The target is a phage tail assembly protein from Xanthobacter: MASTTITLDEPVLGHGGEIRTLTVREPKGHEFFEFGEPFSHARNPDGTIYSIEIDGVLKKYVAACVENAGEPELMRLCLADAMAVKDAVLGFFTGARLKNSAKSATS

The starting nanobody, numbered sequentially along its chain: QVQLVESGGGLVQAGGSLRLSCAASGSIIDDLSMGWYRQAPGKQRELVAAIISTSVIGYADSVKGRFTLSRDNAKNTVYLQMNSLKPEDTAVYYCNVLGMDDYWGQGTQVTVSS

All structures and binding effects here are computed, not measured, and may be mistaken.

Trial 1. What happens when the binder takes S to A at position 33 and S to T at position 55? S33 makes a backbone hydrogen bond to target S51, and S55 hydrogen-bonds to target D87.

Prediction: The design ranks far higher and becomes the reference, the design that changes are made on and compared with. A33 packs against target F39, while T55 keeps the D87 bond. A methyl group probably suits the aromatic ring better than a hydroxyl, though either change could be responsible.

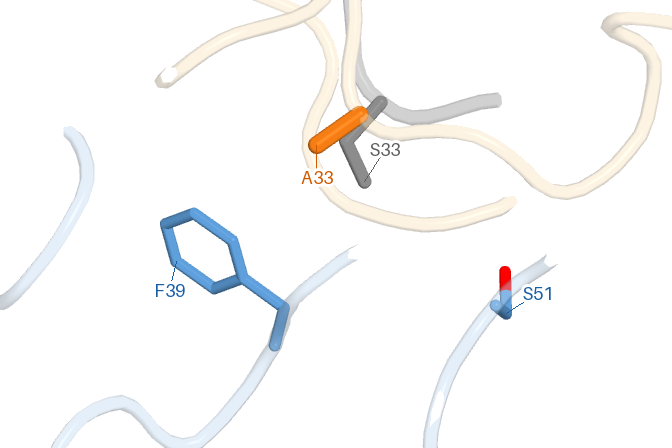
S to A at position 33, with the old side chain gray, the new one orange, and target F39 and S51 blue. Throughout, dashed lines are the polar contacts of just the one model drawn; some don't hold up in repeat predictions, and the text doesn't count them.

Trial 2. How about G to H at position 26 and L to I at position 32? G26 grazes target T48, and L32 rests on target I49, Y50 and S51.

Prediction: A large loss, with no reliably modelled pose. Isoleucine branches closer to the backbone and may fit that strand poorly.

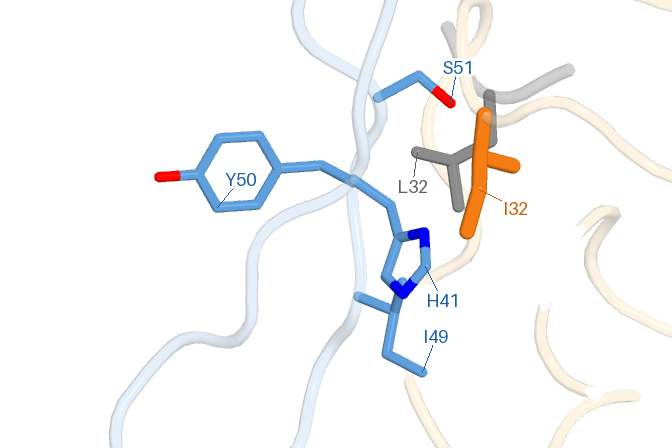
L to I at position 32, beside target I49, Y50 and S51.

Trial 3. What comes of A to M at position 33, V to S at 97 and D to Q at 102? The original residues touch target F39, touch H41 and form a salt bridge with R43, respectively.

Prediction: This ranks far lower, and its placement is uncertain. Crowding at 33, lost nonpolar packing and lost charge are all plausible causes.

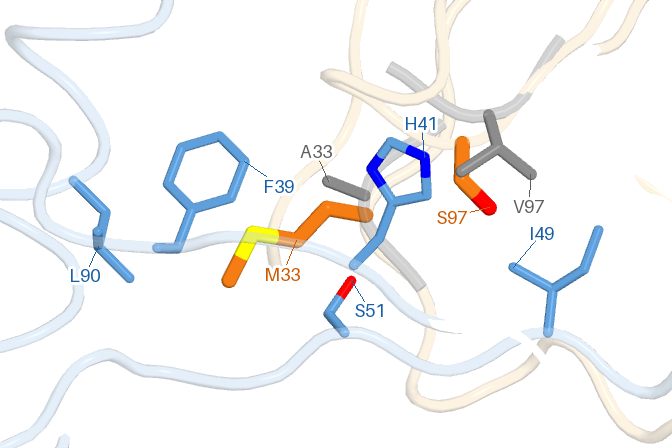
A to M at position 33 and V to S at 97, near target F39, H41 and I49.

Trial 4. What about S to N at position 27 with L to P at 98? S27 touches target T48 and hydrogen-bonds to the I49 backbone. Binder L98 leans on target F39.

Prediction: Binding is predicted to suffer greatly, and no dependable pose emerges. Proline, rigid and lacking a backbone NH, may distort the CDR3 loop.

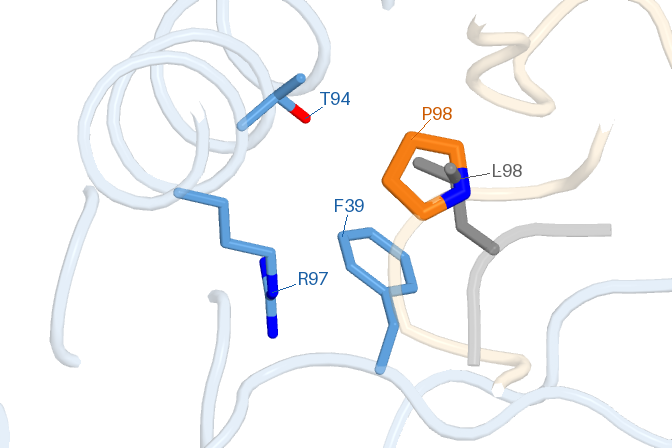
L to P at position 98, near target F39, T94 and R97.

Trial 5. How do G to I at position 58 and G to L at 99 fare? G58 skims target T94 and L98, and G99 skims target H41.

Prediction: They are inferior by the score. I58 packs against target G91, T94 and L98, and L99 against R97, but binder L47, I52 and V56 each lose a contact. The added bulk seems to shift the binder.

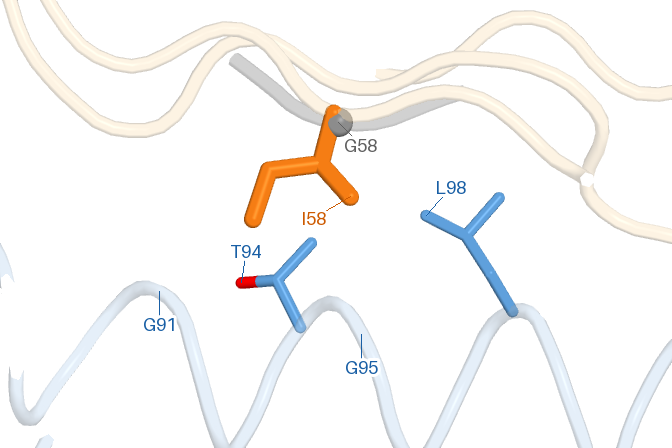
G to I at position 58, facing target G91, T94 and L98.

Trial 6. What follows from D to I at position 31, I to P at 52 and Y to L at 59? D31 makes a backbone hydrogen bond to target S51, I52 contacts target F39, and Y59 brushes target L98.

Prediction: A large loss, with no trustworthy pose to explain it. Proline might disrupt the shape of CDR2.

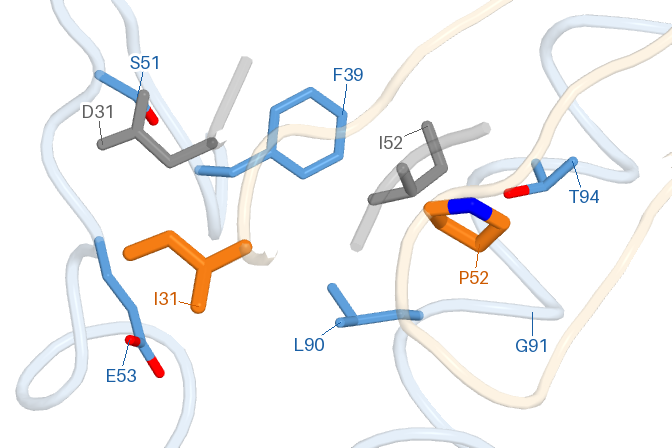
I to P at position 52 and D to I at 31, near target F39, S51 and L90.

Trial 7. What do S to L at position 27 and V to L at 97 do? S27 meets target T48 and bonds to the I49 backbone, while V97 sits on target H41.

Prediction: The pair ranks lower. Both leucines settle on target I49, giving up the hydrogen bond at 27 and the H41 contact at 97. New contacts elsewhere apparently fail to compensate.

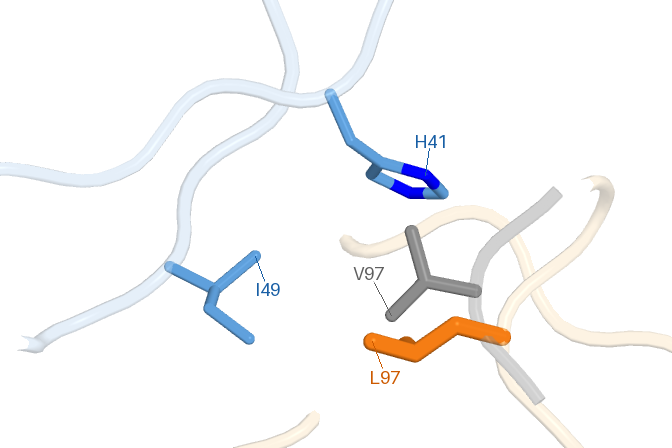
V to L at position 97, beside target H41 and I49.

Trial 8. How about D to S at position 31 and I to L at 52? D31 has its backbone bond to target S51, and I52 touches target F39.

Prediction: A gain, making this the reference. S31 pairs backbone to backbone with target S51, and L52 reaches target F39, L90 and T94, although binder D102 loses its salt bridge. Leucine's shape may better fill the space between the target's strand and helix.

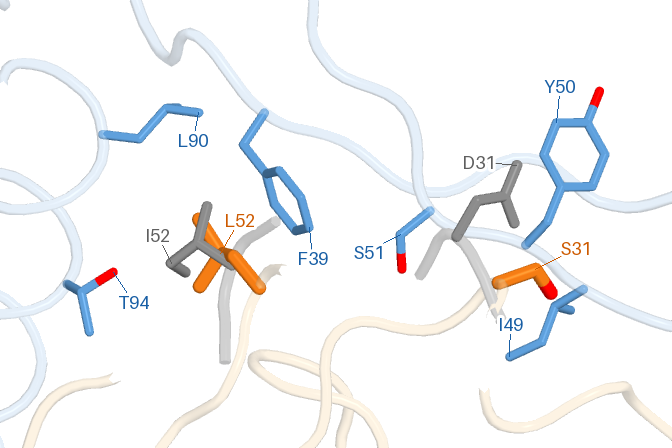
I to L at position 52 and D to S at 31, with target F39, S51, L90 and T94.

Trial 9. What happens with A to L at position 50, T to N at 55 and M to L at 100? A50 grazes target T94, T55 bonds to target D87, and M100 lies against target H41.

Prediction: The result is far inferior by the score and cannot be placed reliably. Leucine may be too large for position 50, but the three effects cannot be separated.

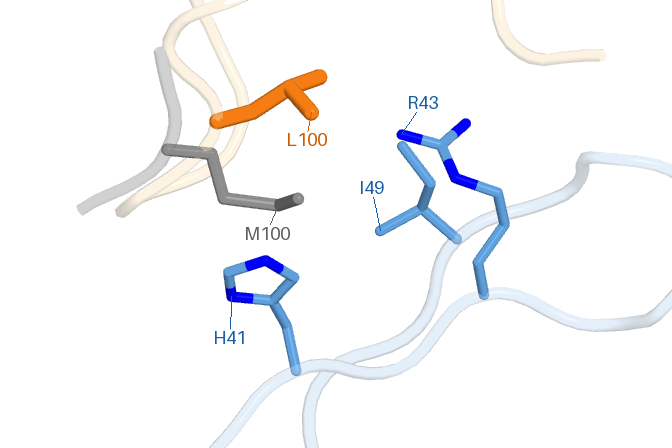
M to L at position 100, near target H41, R43 and I49.

Trial 10. Where do A to L at position 33 and Y to F at 103 lead? A33 touches target F39 and has a backbone bond to S51. Y103 touches target I49 and hydrogen-bonds to R43.

Prediction: They are expected to impair binding. L33 adds packing with target H41 and S51, but binder L52 loses target F39, suggesting crowding. F103 lacks the hydroxyl that bonded to R43, although binder D102 regains its salt bridge.

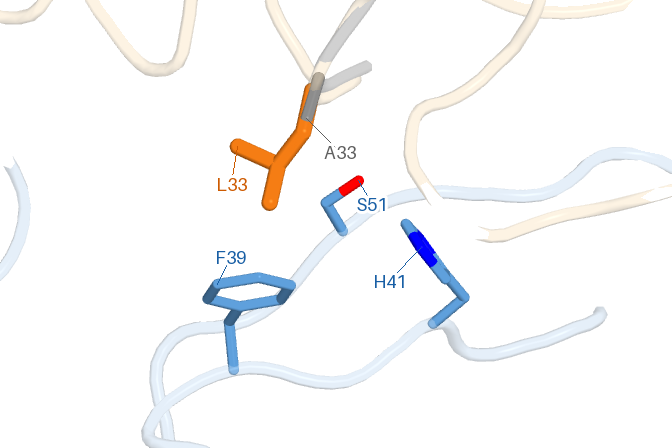
A to L at position 33, among target F39, H41 and S51.

Trial 11. What about L to F at position 32 and V to P at 97? L32 covers target I49 and Y50, and V97 spans target H41 and I49.

Prediction: This ranks far lower. F32 keeps both contacts, but P97 loses H41, and binder S27 and S31 lose their bonds to the target's backbone. The grip on that strand probably loosens.

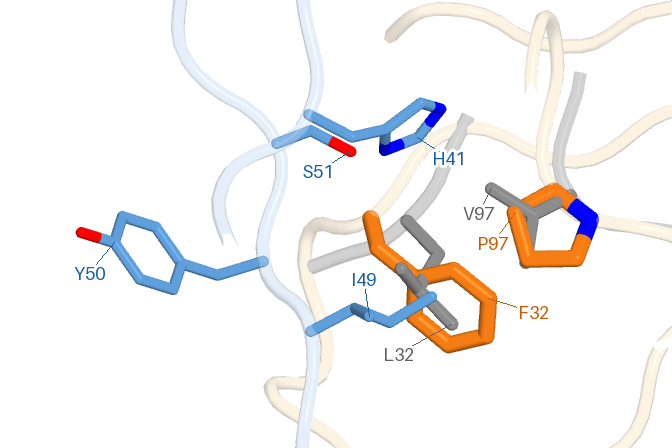
L to F at position 32 and V to P at 97, with target H41, I49 and Y50.

Trial 12. How do V to S at position 97 and Y to V at 103 fare? Both original residues touch target I49. V97 also meets target H41, and Y103 bonds to target R43.

Prediction: A large loss, leaving the pose unresolved. The smaller side chains may strip nonpolar cover from I49.

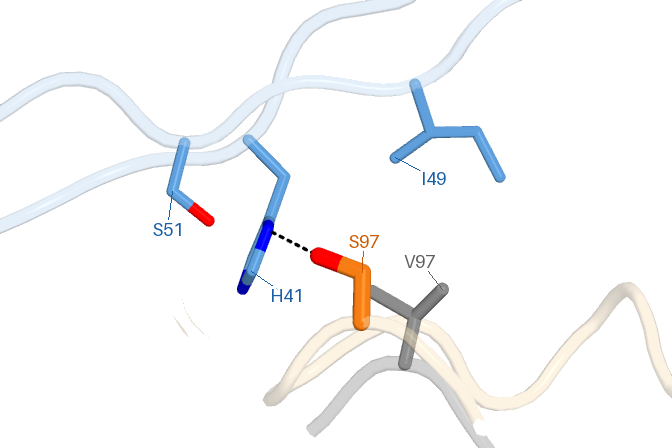
V to S at position 97, near target H41, I49 and S51.

Trial 13. What comes of L to I at position 52 and V to N at 56? L52 contacts target F39, L90 and T94, and V56 rests on target D87 and L90.

Prediction: The design ranks far below the reference. I52 keeps only F39, while N56 hydrogen-bonds to target T94 and the D87 backbone. Polar bonds seem a poor trade for packing around L90.

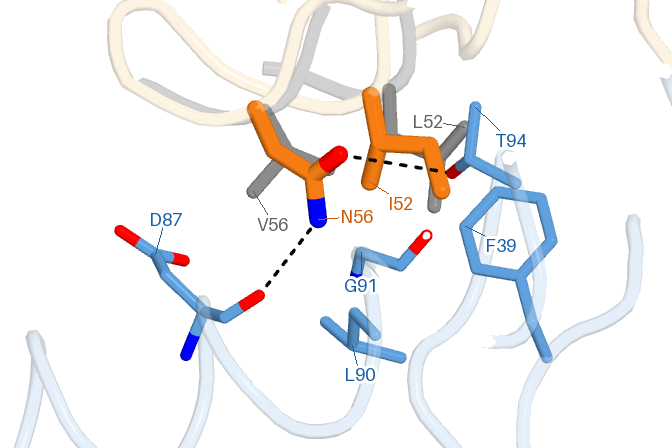
V to N at position 56 and L to I at 52, with target F39, D87, L90 and T94.

Trial 14. What do S to T at position 31, G to D at 99 and D to E at 102 do? S31 pairs with the backbone of target S51, and the other two have no stable target contact.

Prediction: The design is superior by the score and becomes the reference. T31 keeps the pairing, D99 forms a salt bridge with target R97, and E102 forms one with target R43. Matching both arginines with acids is the likely benefit, with glutamate offering extra reach.

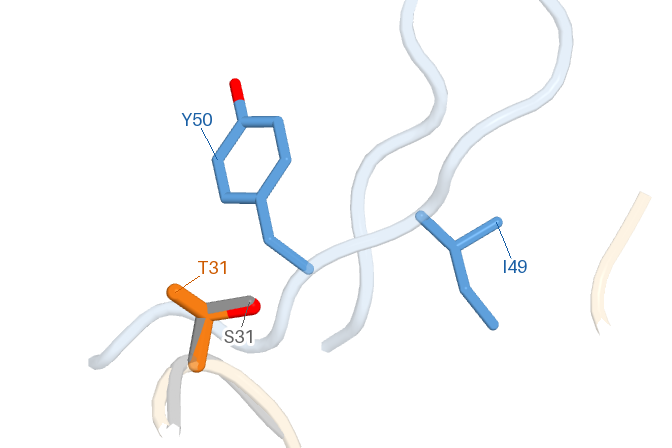
S to T at position 31, beside target I49 and Y50.

Trial 15. How about S to N at position 27, G to N at 58 and Y to W at 103? S27 bonds to the backbone of target I49, Y103 packs against that residue, and G58 skims target T94 and L98.

Prediction: A loss. N27 keeps its bond and adds target T48, N58 bonds to target G91 and T94, and W103 stays on I49. However, binder V97 loses I49 and E102 loses its salt bridge, perhaps displaced by the larger residues.

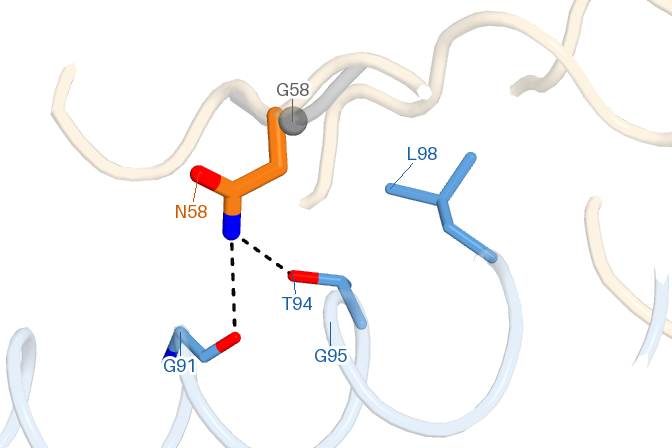
G to N at position 58, facing target G91, T94 and L98.

Trial 16. What happens with G to S at both positions 26 and 58? G26 lightly touches target T48, as G58 does target T94 and L98.

Prediction: It ranks lower. S26 adds little and S58 bonds to T94, while binder E102 loses target R43 and Y103 loses target I49. Even a small side chain at 58 may nudge the binder out of position.

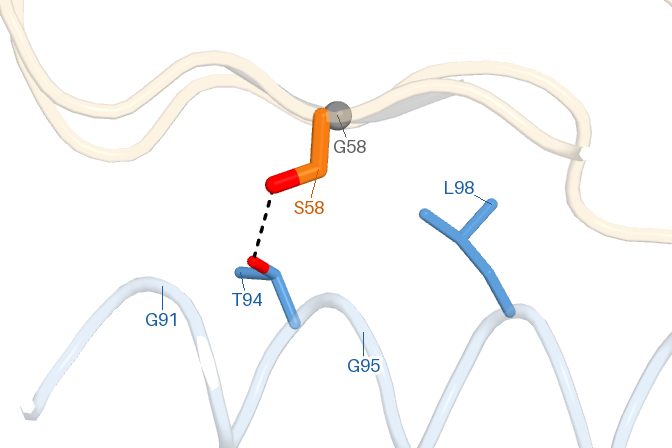
G to S at position 58, facing target G91, T94 and L98.

Trial 17. What follows from A to V at position 50 and Y to M at 59? A50 just reaches target T94, and Y59 just reaches target L98.

Prediction: Binding is predicted to be greatly impaired. With no reliable pose, contacts cannot explain why, though position 50 may again lack room.

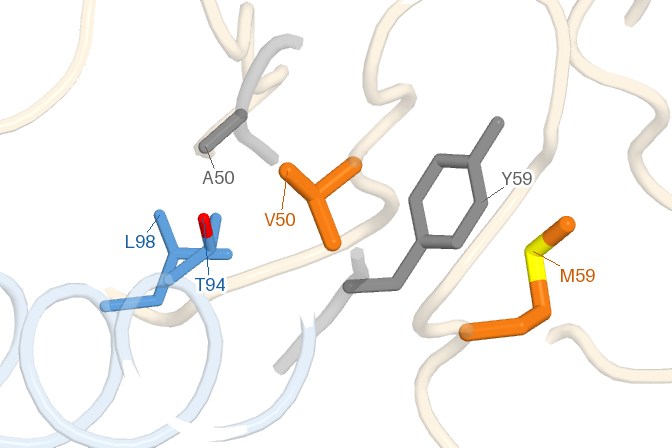
A to V at position 50 and Y to M at 59, near target T94 and L98.

The best design comes from trial 14 and also carries the changes from trials 1 and 8, with T replacing S at position 31. It ranks far higher than the start, and its interface is confidently modelled.

Its sequence: QVQLVESGGGLVQAGGSLRLSCAASGSIIDTLAMGWYRQAPGKQRELVAAILSTTVIGYADSVKGRFTLSRDNAKNTVYLQMNSLKPEDTAVYYCNVLDMDEYWGQGTQVTVSS

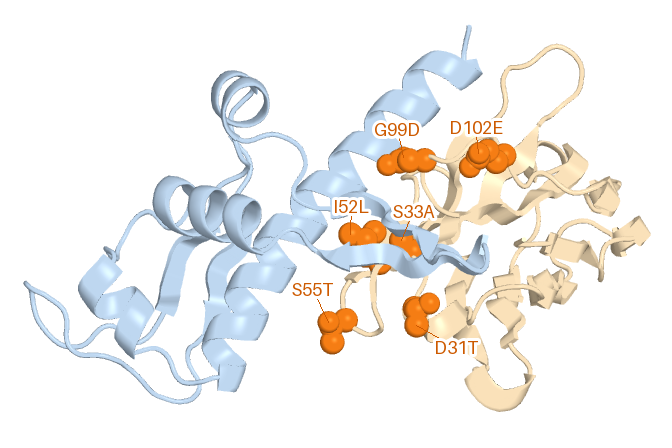
The final complex, with the target pale blue, the binder pale orange, and side chains that differ from the start as orange spheres.

The predictions favor a binder that holds both the target's strands and its helix. Along the strands, they favor binder S27 and T31 hydrogen-bonding to the backbone of target I49 and S51. Nonpolar side chains supply the packing: L32 on target I49 and Y50, a small A33 on target F39, and V97 on target H41 and I49.

At the helix, they favor binder L52 and V56 against target L90, a hydroxyl at 55 for target D87, and the unchanged framework L47 against target R97 and L98. Acidic residues at binder 99 and 102 complement target R97 and R43.

Because changes always come in groups, each preference is an inference. Still, the predictions disfavor prolines in the binding loops, larger residues at 33 or 50, and every tested replacement of binder S27, L32, G58 or V97. New contacts often bring no predicted gain when established ones are lost along the way.